Scientist: Which surface does this nanobody cover on its target, a HicB-like antitoxin domain-containing protein from Pseudomonadota?

The target sequence is: MKAFALAIYKDADNPTYGVVVPDVPGCYPCGDTIEAAIEDSKAAIKAHIEFMLENDLEVDLTTHSIEELRANADYADAIAWGIAEIDESNLSAKQTRFNVSWPEYLLAQVDRYAAENHDTRSGFLAKAALAEIERKTKAAI

The starting binder is: QLQLVESGGGLVQAGGSMRLSCAASRNISNYALGWHRQAPGKQRELVAKIFDGIPTYADSVKGRFTISRDNTKNTVYLQMNSLKVEDTAVYYCAAFLNKGPKFYWGQGTQVTVSS

In silico complex, binder last:
Amino acid sequence: MKAFALAIYKDADNPTYGVVVPDVPGCYPCGDTIEAAIEDSKAAIKAHIEFMLENDLEVDLTTHSIEELRANADYADAIAWGIAEIDESNLSAKQTRFNVSWPEYLLAQVDRYAAENHDTRSGFLAKAALAEIERKTKAAI
Amino acid sequence: QLQLVESGGGLVQAGGSMRLSCAASRNISNYALGWHRQAPGKQRELVAKIFDGIPTYADSVKGRFTISRDNTKNTVYLQMNSLKVEDTAVYYCAAFLNKGPKFYWGQGTQVTVSS
């Protein structure tokens, strides 16, 4: 579970609340009530992270506390703060870095196939691993 | 204050096309831009946005709608093709500072798709 801080805004001329998620720029949830905006934030954060991964944009899920973020004057106009908890296991998008030692010829094959299919090394390898896990799981039934 | 004014809405038959425009009162190059819609009795929902130069679409409109922007005219567009009755809603232009806390809506334009 990761907890994302929500800075909640309301323009006097607009009936709908807007949300800025400082740790996930560009996701911008909204709702007709504060509660609806917080609920929408859960889906919006997930969808935006998945979009960034699909388009090979860099994703950093480092989070900051509300206390830290409120100290930043850029958020002084927020009328309320909330929390959206995201289950990282429901994000196929949790990223980790690790080192592997592979034969160069195998890595070259992976990279060539991924490039020809509009995929990345990491994206292809993740899909391949999931496919193999699913195959083994179904065979064990 | 950034002001957003939508235009181009109206009545269209299912299967038809329509283009919405959103004129901004000043330069929009520092803004993330998007379109939301709100059908009667439903919550407002994101339809399309541009982030880091890349458009994103709700699943219900992928392949049918195209968002674009013209920074020289301070205008954002939504091209809507293959319209369905369920696309009937008030469409709102939205703008957010890319790294800032400000959030702006337009007043909305009605789109009605008849069967």

Colleague: It covers a loop bearing Pro25, Gly26 and Tyr28, a helix carrying His48, Phe51 and Asn55, and strand residues including Tyr9 and Gly18. Numbering is sequential along each chain, with no antibody scheme. All structures and binding outcomes here are computed, not measured.

Scientist: In the first trial, is it gain, loss or no change from Asn98Gly/Phe103Leu?

Colleague: A predicted loss. In the starting CDR3, Asn98 has no steady partner, while Phe103 rests on target Gly18. A flat ring may cover that glycine better than leucine does, but the variant has no reliable pose, and either replacement could be responsible.

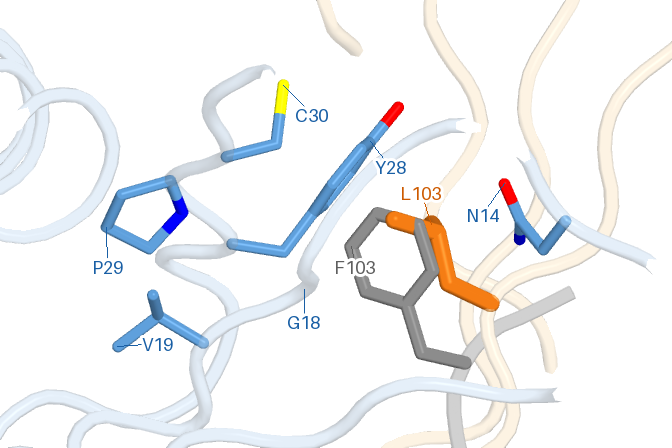
Phe103Leu near target Gly18, Val19 and Tyr28, with the old side chain gray, the new one orange and target residues blue. The close-ups each come from a single predicted structure, whose polar contacts are dashed; the description keeps to bonds found in a majority of the models.

Scientist: Is Ile54Arg/Phe103Met an improvement over the running best?

Colleague: No, it's predicted to be a large step backward. CDR2's Ile54 lies against target Phe51, Asn55 and Leu57. Arginine would bring charge to this mostly oily patch just as position 103 loses its ring. That remains an inference, since the variant's placement is uncertain.

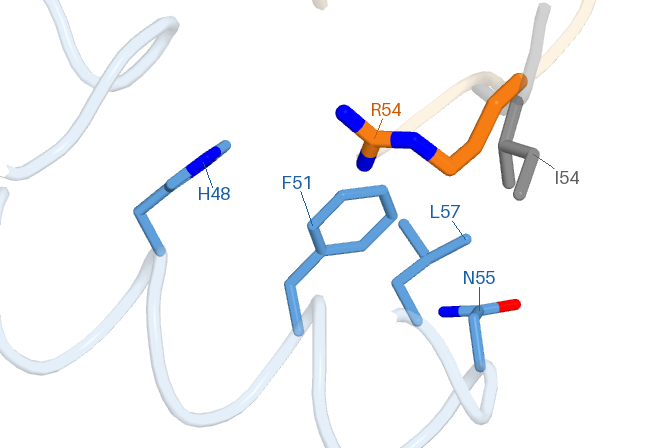
Ile54Arg laid onto the earlier design's pose, beside target Phe51, Asn55 and Leu57.

Scientist: What is the expected binding outcome of Ala32Asp?

Colleague: Probably much improved binding, and this becomes the running best. In CDR1, alanine simply touches target Tyr28. Aspartate keeps that contact and adds a hydrogen bond to it, plausibly because a carboxylate is a good partner for a tyrosine hydroxyl. The framework also engages: binder Gln43 hydrogen-bonds to the backbone of the target's own Asp32, and binder Arg44 bonds to target Asn14 and meets Cys30.

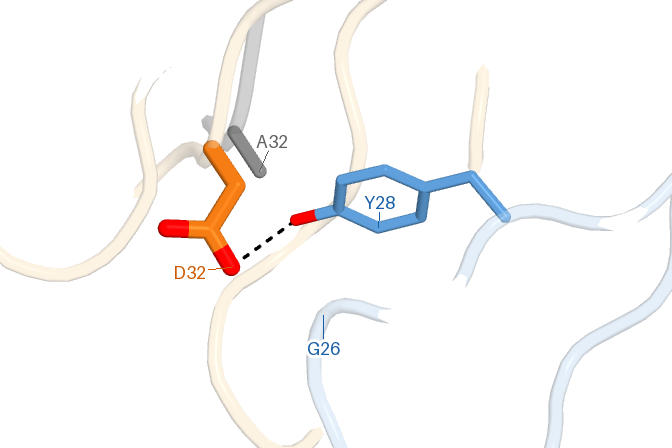
Ala32Asp beside target Gly26 and Tyr28.

Scientist: How does Phe51Leu compare with that running best?

Colleague: It probably underperforms by a wide margin. The binder's Phe51, in CDR2, spans target Pro25, Gly26, His48, Phe51 and Leu57. Leucine reaches only target His48 and Phe51, and binder Ile54 slips off target Asn55. The smaller side chain seems unable to bridge loop and helix.

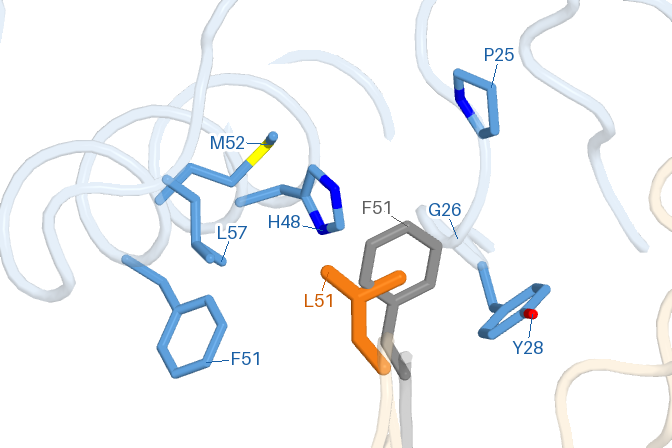
Phe51Leu among target Pro25, Gly26, His48, Phe51 and Leu57.

Scientist: I need a binder at least as good as the running best. Does Phe51Leu/Pro101Ser clear that bar?

Colleague: No, it's predicted to fall far short. Leu51 now touches only target Gly26. In CDR3, Ser101 meets target Tyr9, where proline lies against Asp74 and Tyr75, and the hydrogen bond to target Asn14 passes from binder Arg44 to Trp105. Phe51Leu is costly alone, so serine's share is unclear.

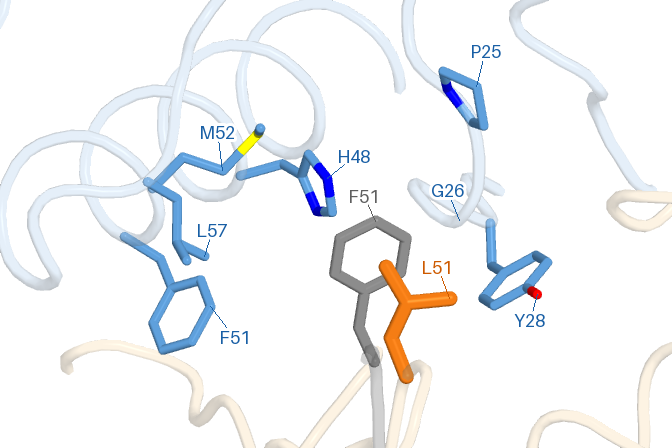
Phe51Leu in the double variant, with target Gly26, His48 and Phe51.

Scientist: What is the impact of Asp32Ile/Asp52Gly on binding strength?

Colleague: Predicted strength decreases sharply. Ile32 sits against target Gly26 and Tyr28 and makes a backbone hydrogen bond to the tyrosine, but its side chain cannot bond as aspartate does. Gly52 gives up CDR2's glancing contact with target Leu57. Losing the carboxylate at 32 is a likely cause, though glycine may also loosen CDR2.

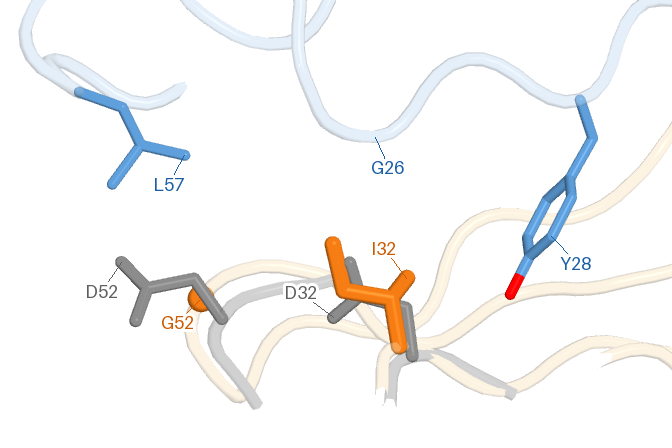
Asp32Ile/Asp52Gly with target Gly26, Tyr28 and Leu57.

Scientist: Gain, loss or no change from Phe103Tyr/Tyr104Leu?

Colleague: Essentially no predicted change, so the running best stays. Tyr103 keeps target Gly18, trades Tyr9 for Val19 and Tyr28, and hydrogen-bonds to the backbone of Tyr28 and Pro29. Leu104 loses a faint touch on target Asp11. The new bonds may only repay the cost of taking a hydroxyl out of water.

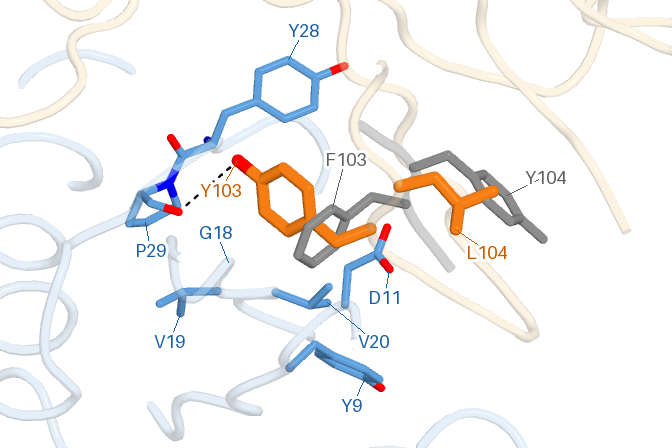
Phe103Tyr/Tyr104Leu near target Asp11, Gly18, Tyr28 and Pro29.

Scientist: Does Lys49Leu/Thr56Phe improve on the running best?

Colleague: Yes, it's a predicted improvement, and both CDR2 replacements carry forward. Leu49 gives up lysine's hydrogen bonds to target His48 and the Gly26 backbone but stays against Tyr28. Phe56 keeps threonine's contact with target Phe51 and extends to Ala47. CDR3 also gains contact with target Val20 and Tyr28. Broader nonpolar coverage of the helix could help, as could no longer burying a charge, but their effects aren't separated.

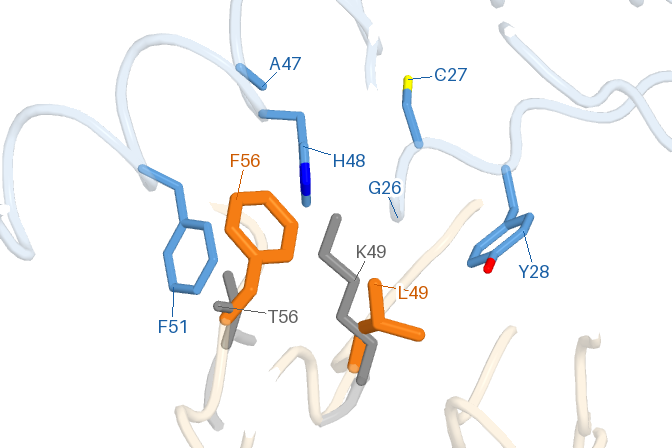
Lys49Leu/Thr56Phe with target Tyr28, Ala47, His48 and Phe51.

Scientist: What outcome is expected from Phe96Met/Pro101Trp?

Colleague: Probably diminished binding. In CDR3, Met96 touches target Tyr28, as phenylalanine does. Trp101 keeps target Tyr9 and Val20 but loses Tyr75, and binder Leu49 comes away from Tyr28. Exchanging a compact, rigid proline for a bulky ring may reshape the loop.

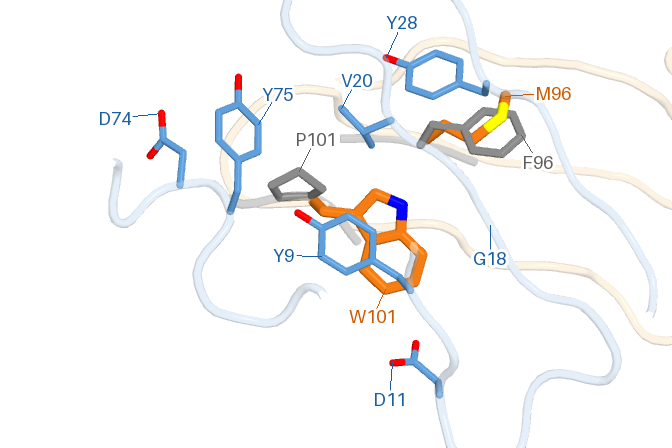
Phe96Met/Pro101Trp near target Tyr9, Val20, Tyr28 and Tyr75.

Scientist: How does Phe51Glu/Gly100Asn fare against the running best?

Colleague: It probably matches it, and isn't kept. Glu51 loses most of the ring's contacts, retaining target Gly26 and hydrogen-bonding to His48. Asn100 settles against target Asp74, which glycine only grazes, and CDR3 also picks up target Pro25 and Asn14. These gains may offset the missing ring.

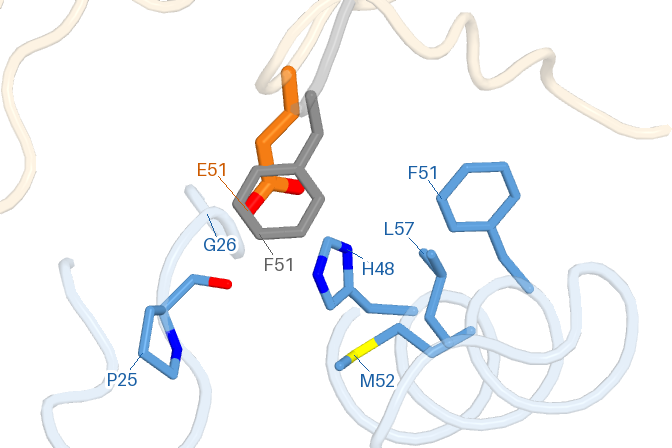
Phe51Glu beside target Gly26, His48 and Phe51.

Scientist: Is Phe51Glu/Phe56Trp at least as good as the running best?

Colleague: No, its modelled binding falls far short. Here Glu51 merely brushes the target's loop and helix, with no bond to His48. Trp56 holds target Phe51 but loses Ala47. Glutamate at 51 thus seems tolerable only when other contacts compensate.

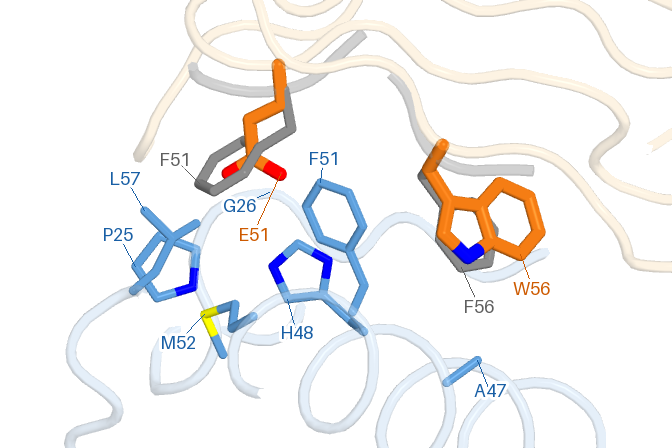
Phe51Glu/Phe56Trp with target Gly26, Ala47, His48 and Phe51.

Scientist: What does Asp32Arg/Ile54Met do to binding strength?

Colleague: Computed strength drops steeply. Arginine puts a long, positive side chain where aspartate bonds to target Tyr28, and flexible methionine replaces the branched isoleucine against target Phe51, Asn55 and Leu57. No dependable pose emerges, so contacts can't show which matters more.

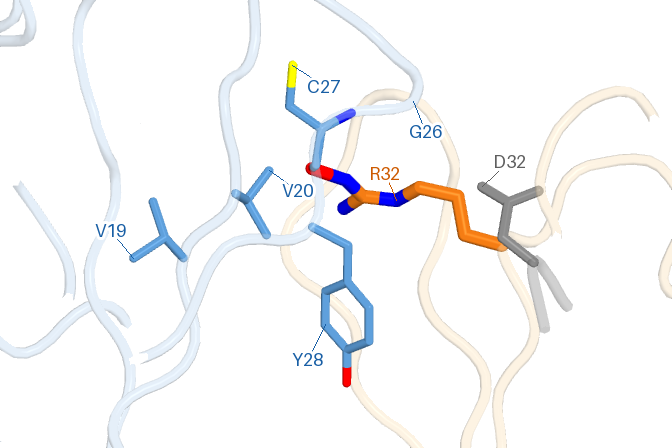
Asp32Arg near target Gly26, Cys27 and Tyr28.

Scientist: Gain, loss or no change from Phe51Val/Ile54Thr?

Colleague: A large predicted loss. Val51 retains only target Gly26, and Thr54 only target Phe51, so neither reaches Leu57. Both side chains are smaller and probably leave this nonpolar patch poorly covered, even though binder Phe56 gains contact with target His48.

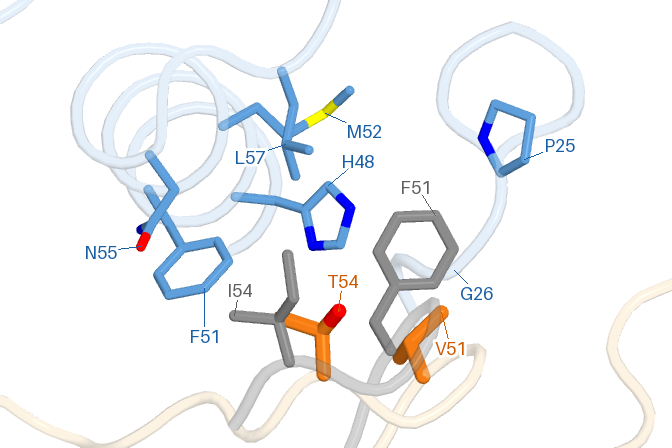
Phe51Val/Ile54Thr among target Gly26, Phe51, Asn55 and Leu57.

Scientist: Is Ile54Leu/Phe96Ile an improvement over the running best?

Colleague: Yes, a predicted improvement, and it becomes the running best. Leu54 meets the same target Phe51, Asn55 and Leu57, and Ile96 still lies against Tyr28. Those unchanged partners don't explain the gain, though either hydrophobic side chain might fit more comfortably.

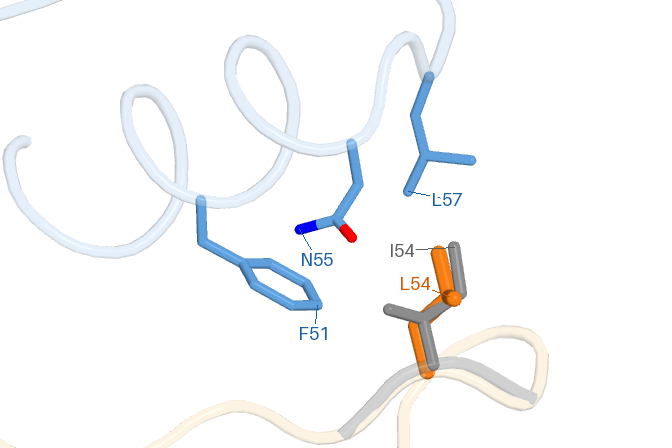
Ile54Leu beside target Phe51, Asn55 and Leu57.

Scientist: What should I expect from Gly100Val/Pro101Trp?

Colleague: Probably diminished binding. Val100 only skims target Asp74, as glycine does. Trp101 keeps proline's partners, target Tyr9, Val20 and Tyr75, and adds Tyr28, so lost contacts aren't the explanation. Glycine and proline may support a CDR3 bend that the replacements strain.

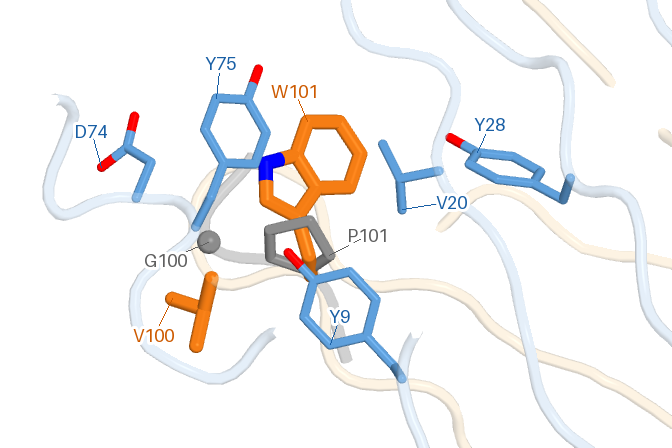
Gly100Val/Pro101Trp near target Tyr9, Val20, Tyr28, Asp74 and Tyr75.

Scientist: How does Asp32Met/Ile96Val compare with the running best?

Colleague: It probably underperforms badly. Met32 touches target Pro25, Gly26 and Tyr28, with a backbone hydrogen bond to the tyrosine, and Val96 still meets Tyr28. Elsewhere, binder Phe56 loses target Ala47, and binder Pro101 loses target Val20. As with isoleucine at 32, extra nonpolar contact seems a poor substitute for aspartate's bond, although valine may contribute.

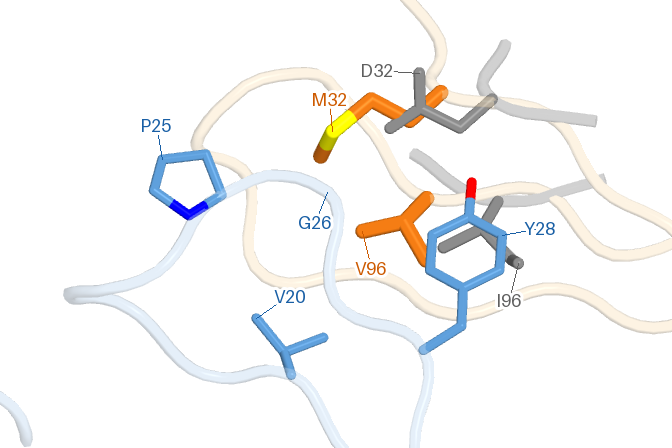
Asp32Met/Ile96Val with target Pro25, Gly26 and Tyr28.

Scientist: Which design ranks best overall?

Colleague: The one carrying Ala32Asp/Lys49Leu/Ile54Leu/Thr56Phe/Phe96Ile. It is predicted to bind far better than the start, with a confidently modelled interface.

Its sequence is: QLQLVESGGGLVQAGGSMRLSCAASRNISNYDLGWHRQAPGKQRELVALIFDGLPFYADSVKGRFTISRDNTKNTVYLQMNSLKVEDTAVYYCAAILNKGPKFYWGQGTQVTVSS

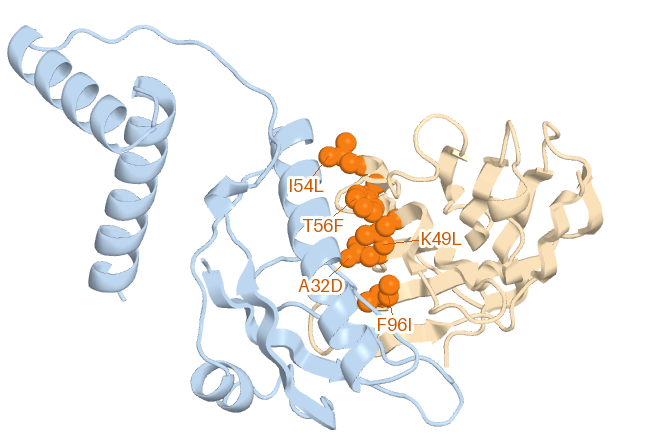
The whole final complex, with the target pale blue, the binder pale orange and side chains that differ from the start as orange spheres.

Scientist: What does this target want from a binder?

Colleague: The predictions favor surrounding target Tyr28 with hydrogen bonds from binder Asp32 and Asn98 and nonpolar contact from Leu49, Ile96 and Phe103. Aspartate at 32 has the clearest support, because it helps as a lone replacement. Along the target's helix, they favor substantial hydrophobic side chains in CDR2: phenylalanine at 51 and 56, and leucine at 54. Over the strands, they favor proline at binder position 101 and an aromatic ring at 103, while framework Gln38, Gln43 and Arg44 add hydrogen bonds.

They disfavor smaller aliphatic residues at binder position 51, and glutamate there holds level in only one pairing. On the less direct evidence of paired replacements, they also argue against hydrophobic residues or arginine at 32, arginine or threonine at 54, tryptophan at 101, and losing the ring at 103.